# Side-chain edits in a minibinder against a rhodanese-like protein

The target was a rhodanese-like domain-containing protein from Eubacteriales.

Target sequence: MFDLISISEAIKRSYDSEGLLVDVRSEEVFKKGHLPMAVNLPFEEIMNEKFDIEAIEKDFNIEKEQPVFLYCDTGSTSMLAAKKLDSVGIHAYSVVGGIMFYKGYLEKEKNDLWTMVRTS

Starting binder sequence: QTLGEIFRNGTADERLAAFKLIGDGAKSADDLKRAFSKVPKLEKLRNMVRQVALYYSLKIGDPSALDEVLDSYDNQ

The predicted pose of the binder on its target:
Amino acid sequence: MFDLISISEAIKRSYDSEGLLVDVRSEEVFKKGHLPMAVNLPFEEIMNEKFDIEAIEKDFNIEKEQPVFLYCDTGSTSMLAAKKLDSVGIHAYSVVGGIMFYKGYLEKEKNDLWTMVRTS
Amino acid sequence: QTLGEIFRNGTADERLAAFKLIGDGAKSADDLKRAFSKVPKLEKLRNMVRQVALYYSLKIGDPSALDEVLDSYDNQ
């Protein structure tokens, strides 16, 4: 059975290398602001019938015993993702309440269209 | 510090701990209804209540308990 975790505990355990933060939101939303050290694995990819857990474990260097802390904006989508990952043998937690009310630092990728236009 | 004060004013960590304190012993929908009767009816808690209620409904093996718990909570 998957478990619930608070955002503060998930961040702390990720910082302590005791698990991996996984953002299940779209790539576009992820790039606009995500938790430090989080990787992006969109919900639609997790729920896809072609989902390949062994490839994902390899890509993110996940060991079978390493927990993953799944989050989205509100916590609803990440619960469904956690249930799916638990069914394939991953130690999954869902971050209750998501990041909607998180007030701390978020990493983001700047989409600098002016820099892109100036090339060439 | 009362459970009510924790739910009203606590951090996400404190609220989740309080939910686990009242819900971890539940074995039936009726147990969950009694547990969630201790949670203040506040709009800011609605999302967390729904998620934790879903979690415990799955944990006790009774997915239909979710609707019963939410209906009971909403009518307090």
């Amino acid at each position: 059975m998957f478990d619930l975790i608070s955002i503060s505990e998930a961040i702390k355990r990720s910082y302590d290398s005791e698990g991996l933060l996984v953002d299940v939101r779209s790539e576009e939303v992820f790039k606009k602001g995500h938790l430090p050290m989080a990787v992006n694995l969109p919900f639609e990819e997790i729920m896809n019938e072609k989902f390949d857990i062994e490839a994902i474990e390899k890509d993110f260097n996940i060991e079978k015993e390493q927990p993953v802390f799944l989050y989205c904006d509100t916590g609803s989508t990440s619960m469904l993702a956690a249930k799916k990952l638990d069914s394939v043998g991953i130690h999954a937690y869902s971050v209750v309440g998501g990041i909607m009310f998180y007030k701390g630092y978020l990493e983001k990728e700047k989409n600098d269209l002016w820099t892109m236009v100036r090339t060439s | 510090q009362t459970l009510g004060e924790i739910f009203r004013n606590g951090t996400a960590d404190e609220r989740l701990a309080a939910f686990k304190l009242i819900g971890d012993g539940a074995k039936s929908a009726d147990d969950l209804k009694r547990a969630f009767s201790k949670v203040p009816k506040l709009e800011k808690l609605r999302n967390m209540v729904r998620q934790v209620a879903l979690y415990y409904s799955l944990k006790i093996g009774d997915p239909s308990a979710l609707d019963e718990v939410l209906d009971s909570y909403d009518n307090q």

All structures were computed, and every effect on binding is a prediction drawn from them rather than a measurement.

## 1. Leu21Ala

Leu21Ala scored above the starting design and became the incumbent. Neither side chain at this helix 2 position made steady contact with the target, so the contacts did not explain the gain.

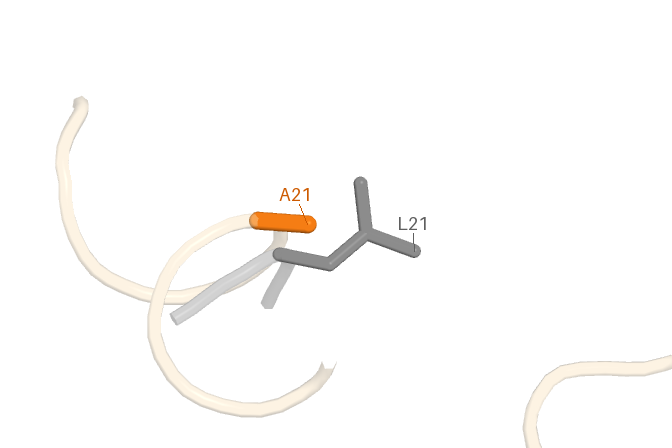
Leu21Ala, with the old side chain gray and the new one orange; target residues, otherwise blue, are too distant to appear. Here and below, any dashes link polar atoms that lie close in one sampled model; the discussion ignores those that don't recur across predictions.

## 2. Gln51Ser

Gln51Ser, in helix 4, was predicted to be very harmful. Glutamine had hydrogen-bonded to the backbone of target Thr74 and Gly97 and rested against Gly75 and Met79. The shorter serine bonded only to the Gly75 backbone, and binder Lys20 and Asn47 lost their own bonds to the target backbone.

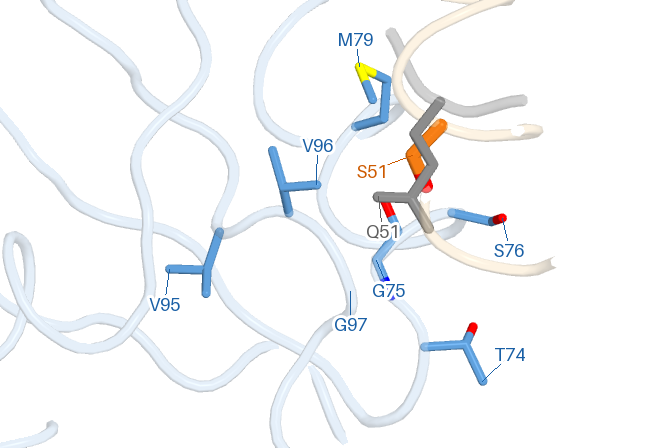
Gln51Ser beside target Thr74, Gly75, Met79 and Gly97.

## 3. Gln51Ala + Pro63Glu

Gln51Ala + Pro63Glu scored about level with the incumbent and was not kept. Alanine gave up the glutamine's hydrogen bonds but still met target Met79. In helix 5, where proline had made no lasting contact, Glu63 formed a salt bridge with target Lys83, which may have offset the loss.

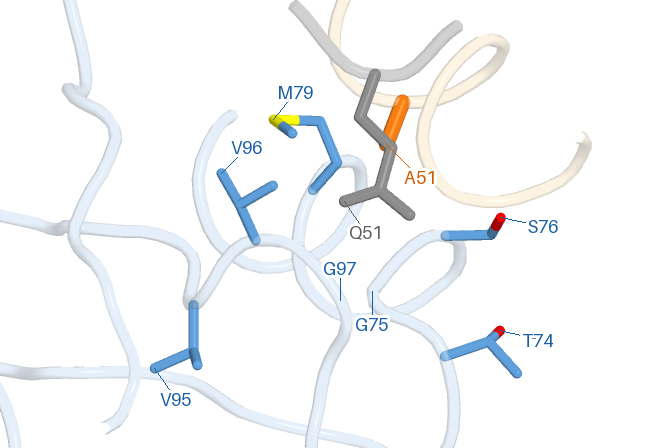
Gln51Ala near target Thr74, Met79 and Gly97.

## 4. Gln51Lys + Val52Gln

By the model, Gln51Lys + Val52Gln made binding far less likely, and the binder could not be placed reliably. Lysine may have buried a charge where glutamine had bonded to the target backbone. The neighboring edit, replacing a valine that grazed target Leu4, could also have contributed.

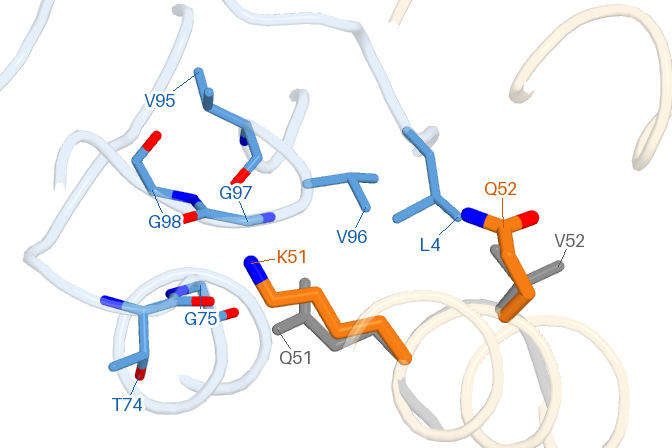
Gln51Lys + Val52Gln laid onto the earlier pose, with target Leu4, Thr74 and Gly97.

## 5. Gln51Leu + Tyr55Arg

The candidate carrying Gln51Leu + Tyr55Arg scored far below the incumbent and yielded no dependable binding geometry. Binder Tyr55, in helix 4, had covered target Met1 through Leu4 and hydrogen-bonded to Asp3. Arginine probably suited that largely nonpolar stretch poorly, while leucine could not replace the glutamine's hydrogen bonds.

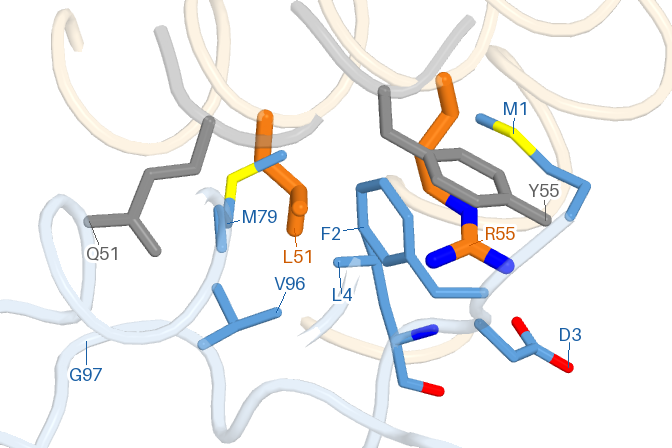
Gln51Leu + Tyr55Arg laid onto the earlier pose, with target Met1 through Leu4 and Met79.

## 6. Asp13Tyr + Leu16Ser

Asp13Tyr + Leu16Ser, both in helix 2, was predicted to be harmful. Tyrosine traded hydrogen bonds to target Ser6 and Ser8 for packing against Ile7, Ser8, Ile11 and Tyr102. Serine abandoned the leucine's contacts with target Leu4 and Ile5 and bonded to the backbone of Ile7 and Val96. The binder shifted, and its new contacts apparently did not repay those lost.

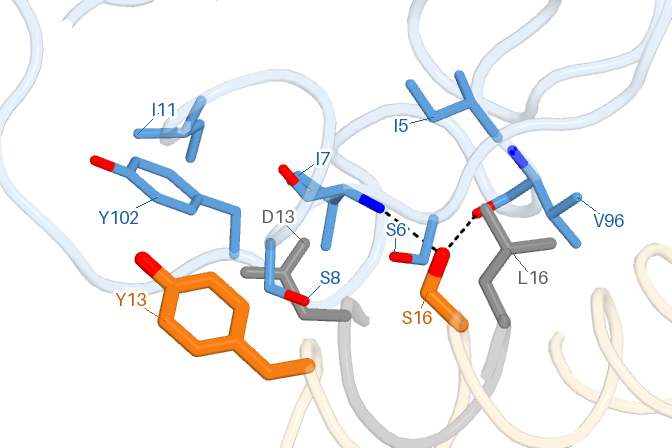
Asp13Tyr + Leu16Ser, with the old binder laid onto the new pose, near target Ser6, Ile7, Ser8 and Val96.

## 7. Lys20Arg + Leu58Glu

With Lys20Arg + Leu58Glu, the model found binding far less likely and gave no trustworthy pose. Binder Lys20 had paired with target Asp3 and bonded to the Leu4 backbone, while Leu58, in helix 4, had lain against target Met1 and Phe2. Arginine preserved the charge, so glutamate beside nonpolar groups was the likelier cause, although neither edit was tested alone.

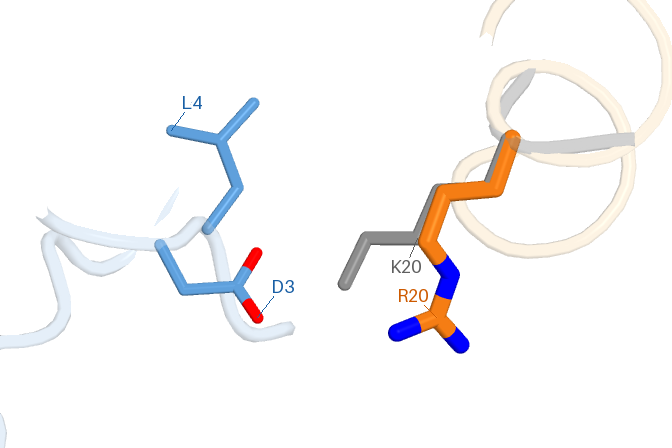
Lys20Arg laid onto the earlier pose, beside target Asp3 and Leu4.

## 8. Arg8Leu + Gln51Ser

Arg8Leu + Gln51Ser scored far above the incumbent, and both edits were carried forward with Leu21Ala. In helix 1, Leu8 only brushed target Phe101, where arginine had made no steady contact. Ser51 kept a hydrogen bond to the target Thr74 backbone and exchanged the one to Gly97 for one to Ser76. Binder Arg15 now lay against target Phe101, and binder Phe19 against target Leu4 and Met79, although Lys20 lost its salt bridge.

Only Arg8Leu separated this candidate from the second, so leucine made the difference when serine was present. It may have acted indirectly, helping helix 2 settle against the target. Whether it needed serine was not tested.

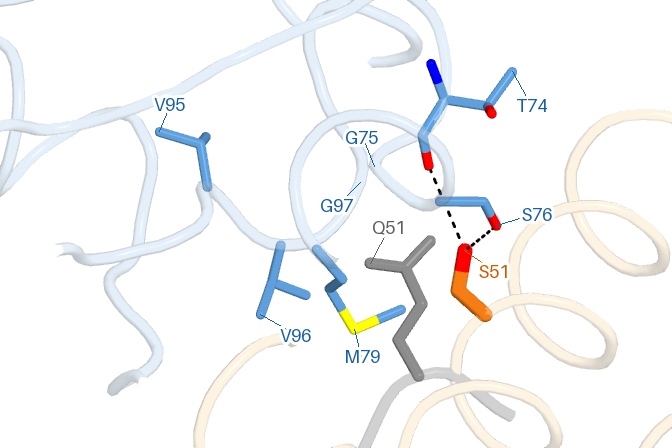
Gln51Ser with target Thr74, Ser76, Met79 and Gly97.

## 9. Ser51Glu + Leu54Ser

A large predicted loss followed Ser51Glu + Leu54Ser. Glutamate bonded to the backbone of target Gly97 in place of Thr74 and Ser76. Leu54, in helix 4, had covered target Ser76, Met79 and Leu80, whereas serine scarcely reached Met79. The binder shifted and its Arg15 and Phe19 lost packing, perhaps because both replacements were too polar here.

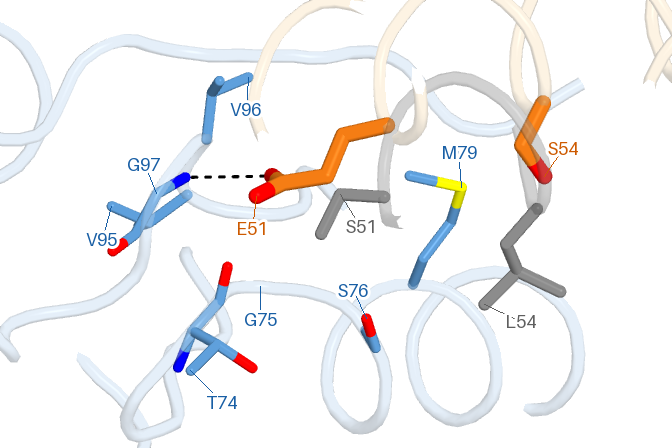
Ser51Glu + Leu54Ser near target Gly75, Ser76, Met79 and Gly97.

## 10. Met48Ser

Met48Ser, in helix 4, scored far below the incumbent. Methionine had nestled against target Met100 and Phe101, while serine only skimmed Val96 and Gly97. Helix 2 also lost packing, and binder Asp13 approached the like-charged target Glu9. Nonpolar bulk at position 48 thus seemed to support the wider interface.

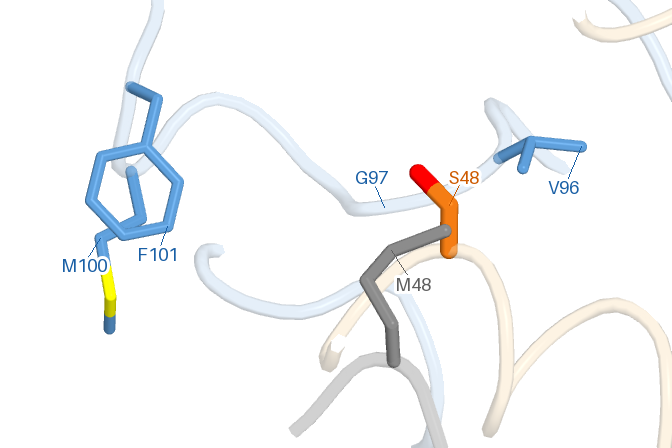
Met48Ser beside target Val96, Gly97, Met100 and Phe101.

## 11. Met48Leu + Ser51Ala

Met48Leu + Ser51Ala was predicted to be harmless but no improvement, and the incumbent stayed. Leucine preserved the contacts with target Met100 and Phe101, as suited a nonpolar side chain of similar size. Alanine lost the serine's hydrogen bonds, suggesting that they were dispensable in this pairing.

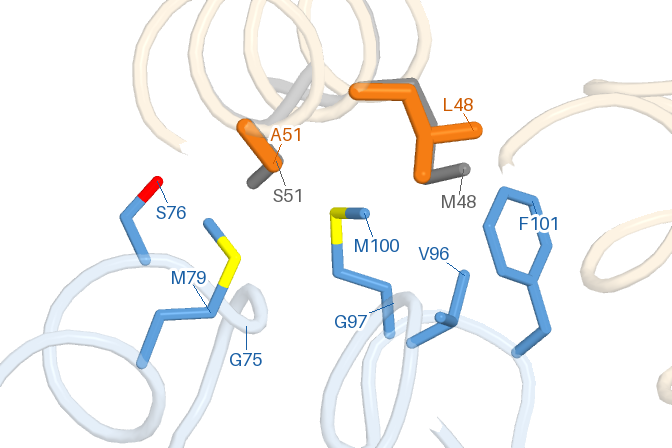
Met48Leu + Ser51Ala with target Ser76, Met79, Met100 and Phe101.

## 12. Arg15Phe + Arg50Asn

Arg15Phe + Arg50Asn left the candidate far less likely to bind, by the model. Position 15 still met target Phe101, and position 50 still grazed target Ser76. Binder Phe19, however, lost its hold on target Leu4, Met79 and Val96, a plausible cause that could not be assigned to either edit.

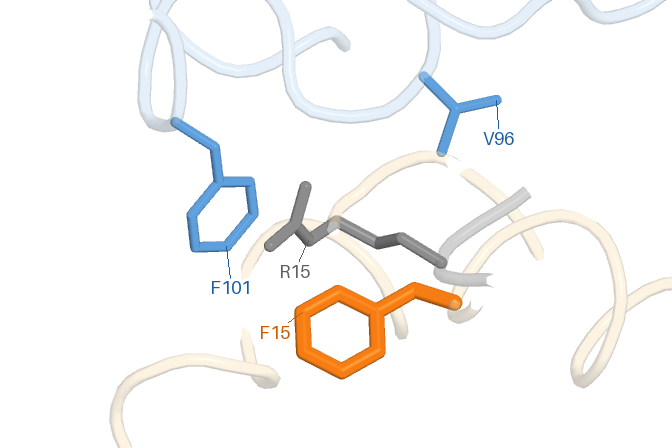
Arg15Phe near target Val96 and Phe101.

## 13. Leu16Trp

Leu16Trp was predicted to be strongly harmful. Leucine had fitted against target Leu4, Ile5, Ser6 and Val96, and tryptophan retained all but Ile5. So small a change hardly explained the drop, though the large, rigid ring may have fitted poorly.

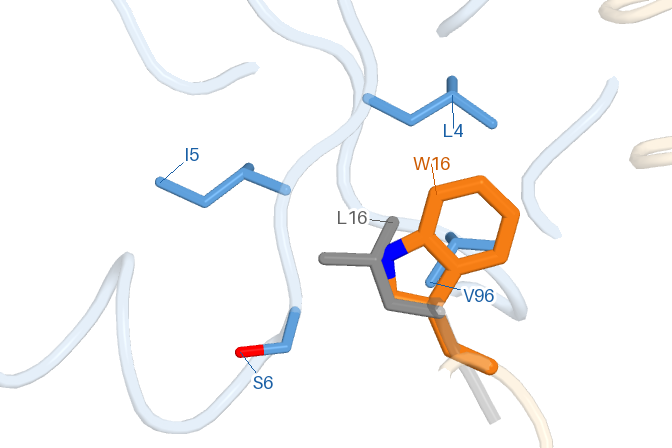
Leu16Trp among target Leu4, Ile5, Ser6 and Val96.

## 14. Lys44Tyr

After Lys44Tyr, in helix 4, the design scored far below the incumbent. Lysine had lain along target Met100 and Phe101 and hydrogen-bonded to the Met100 backbone. Tyrosine kept only the Phe101 contact, and helix 2 lost packing. A flexible chain ending in a donor probably served this site better than a ring.

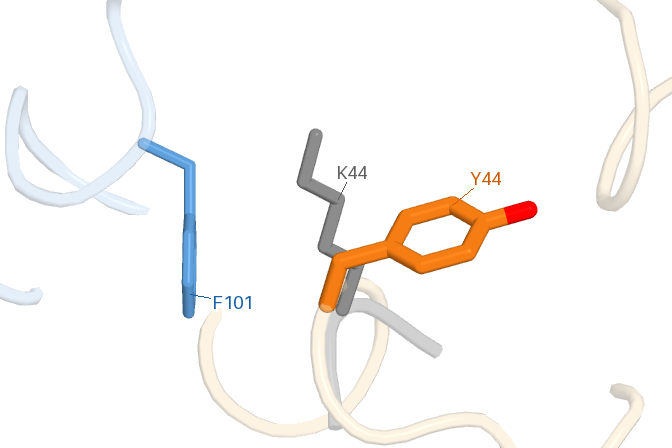
Lys44Tyr beside target Phe101, with the old binder laid onto the new pose.

## 15. Leu58Val

The model rated Leu58Val far less likely to bind. Leucine had reached target Phe2, Leu80 and Lys83, whereas valine met Met1 and Lys83. Nonpolar character was apparently insufficient without the length to bridge Phe2 and Leu80.

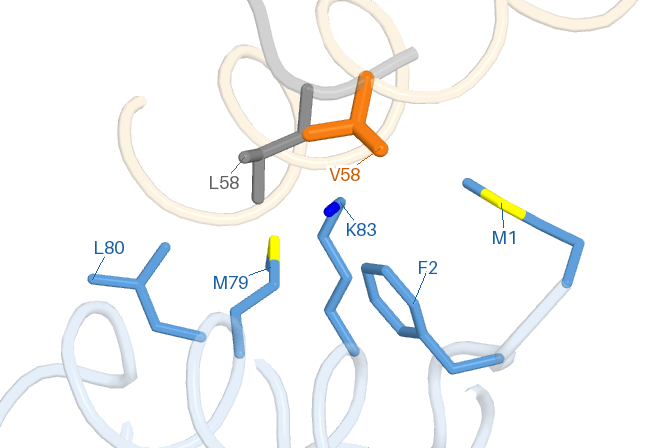
Leu58Val with target Met1, Phe2, Leu80 and Lys83.

## 16. Asp13Ala

Asp13Ala scored far below the incumbent. Removing the carboxylate erased hydrogen bonds to target Ser6 and Ser8, and binder Arg15 and Phe19 lost packing as well. Those bonds may have held helix 2 in position.

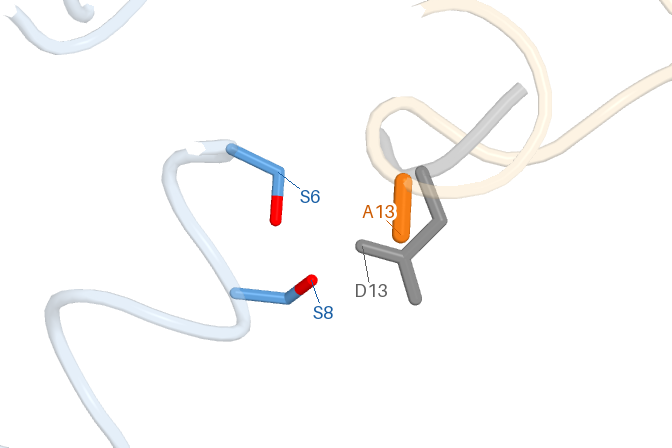
Asp13Ala beside target Ser6 and Ser8.

## 17. Phe7Trp

Phe7Trp, in helix 1, was predicted to be harmful. Phenylalanine had only grazed target Phe101, while tryptophan pressed against Val96, Gly97 and Phe101. Binder Ser51 lost its bond to target Thr74, but candidate 11 had tolerated that loss, so crowding may have mattered more.

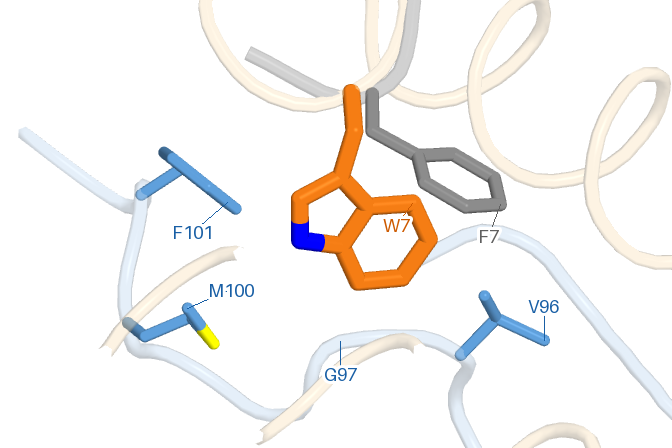
Phe7Trp near target Val96, Gly97 and Phe101.

## 18. Met48Ala + Leu54Ala

Met48Ala + Leu54Ala made binding far less likely, by the model. Ala48 no longer reached target Met100 or Phe101, and Ala54 kept target Met79 but lost Ser76 and Leu80. The contact changes resembled those after Met48Ser, suggesting a need for bulk, although the two edits were not separated.

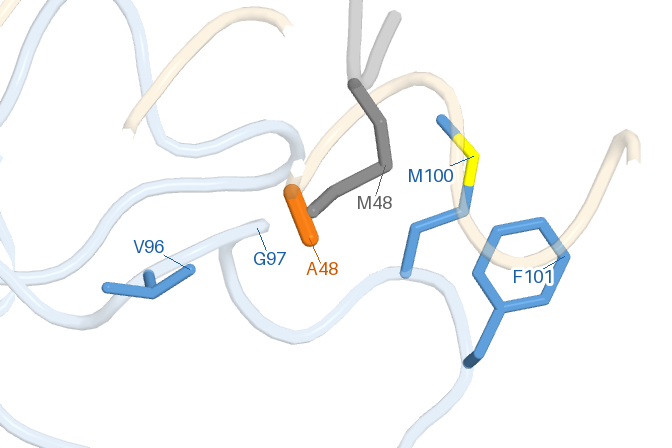
Met48Ala with target Val96, Gly97, Met100 and Phe101.

## The final design and the target's preferences

Candidate 8, carrying Arg8Leu + Leu21Ala + Gln51Ser, was the best overall. It scored far above the starting design, and its interface was predicted with confidence.

Final binder sequence: QTLGEIFLNGTADERLAAFKAIGDGAKSADDLKRAFSKVPKLEKLRNMVRSVALYYSLKIGDPSALDEVLDSYDNQ

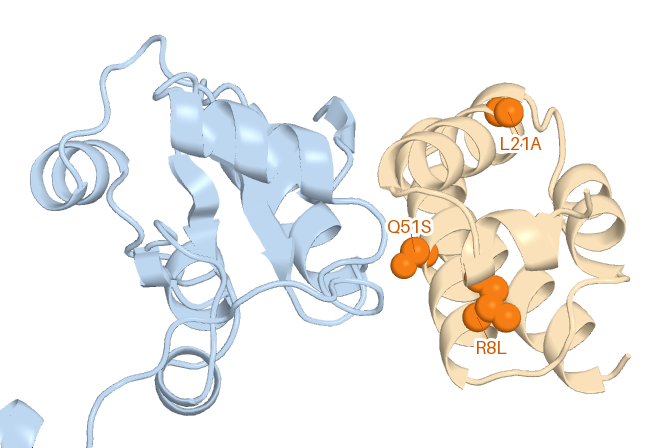
The final complex, with the target pale blue, the binder pale orange and side chains that differ from the start as orange spheres.

The predictions favored a largely nonpolar interface carried by binder helices 2 and 4. On helix 2, they favored aspartate at 13 to accept hydrogen bonds from target Ser6 and Ser8, and leucine at 16 against the target's Leu4 and Ile5 strand. Packing of binder Arg15 on target Phe101, and of binder Phe19 on target Leu4, Met79 and Val96, accompanied the best result.

On helix 4, they favored lysine at 44 and methionine or leucine at 48 against target Met100 and Phe101, with leucine at 58 spanning target Phe2 and Leu80. Binder Leu54 and Tyr55 appeared to supply useful packing, though only paired edits tested them. Position 51 accepted a small serine or alanine, depending on the accompanying edits. Binder Ala21, and Leu8 alongside Ser51, helped despite little or no target contact.

The predictions disfavored shortening the binder's side chains at 13, 48 or 58, and introducing large rings at 7, 16 or 44. Candidates that placed a charge at 51, 55 or 58 also fared very poorly, although each carried a second edit.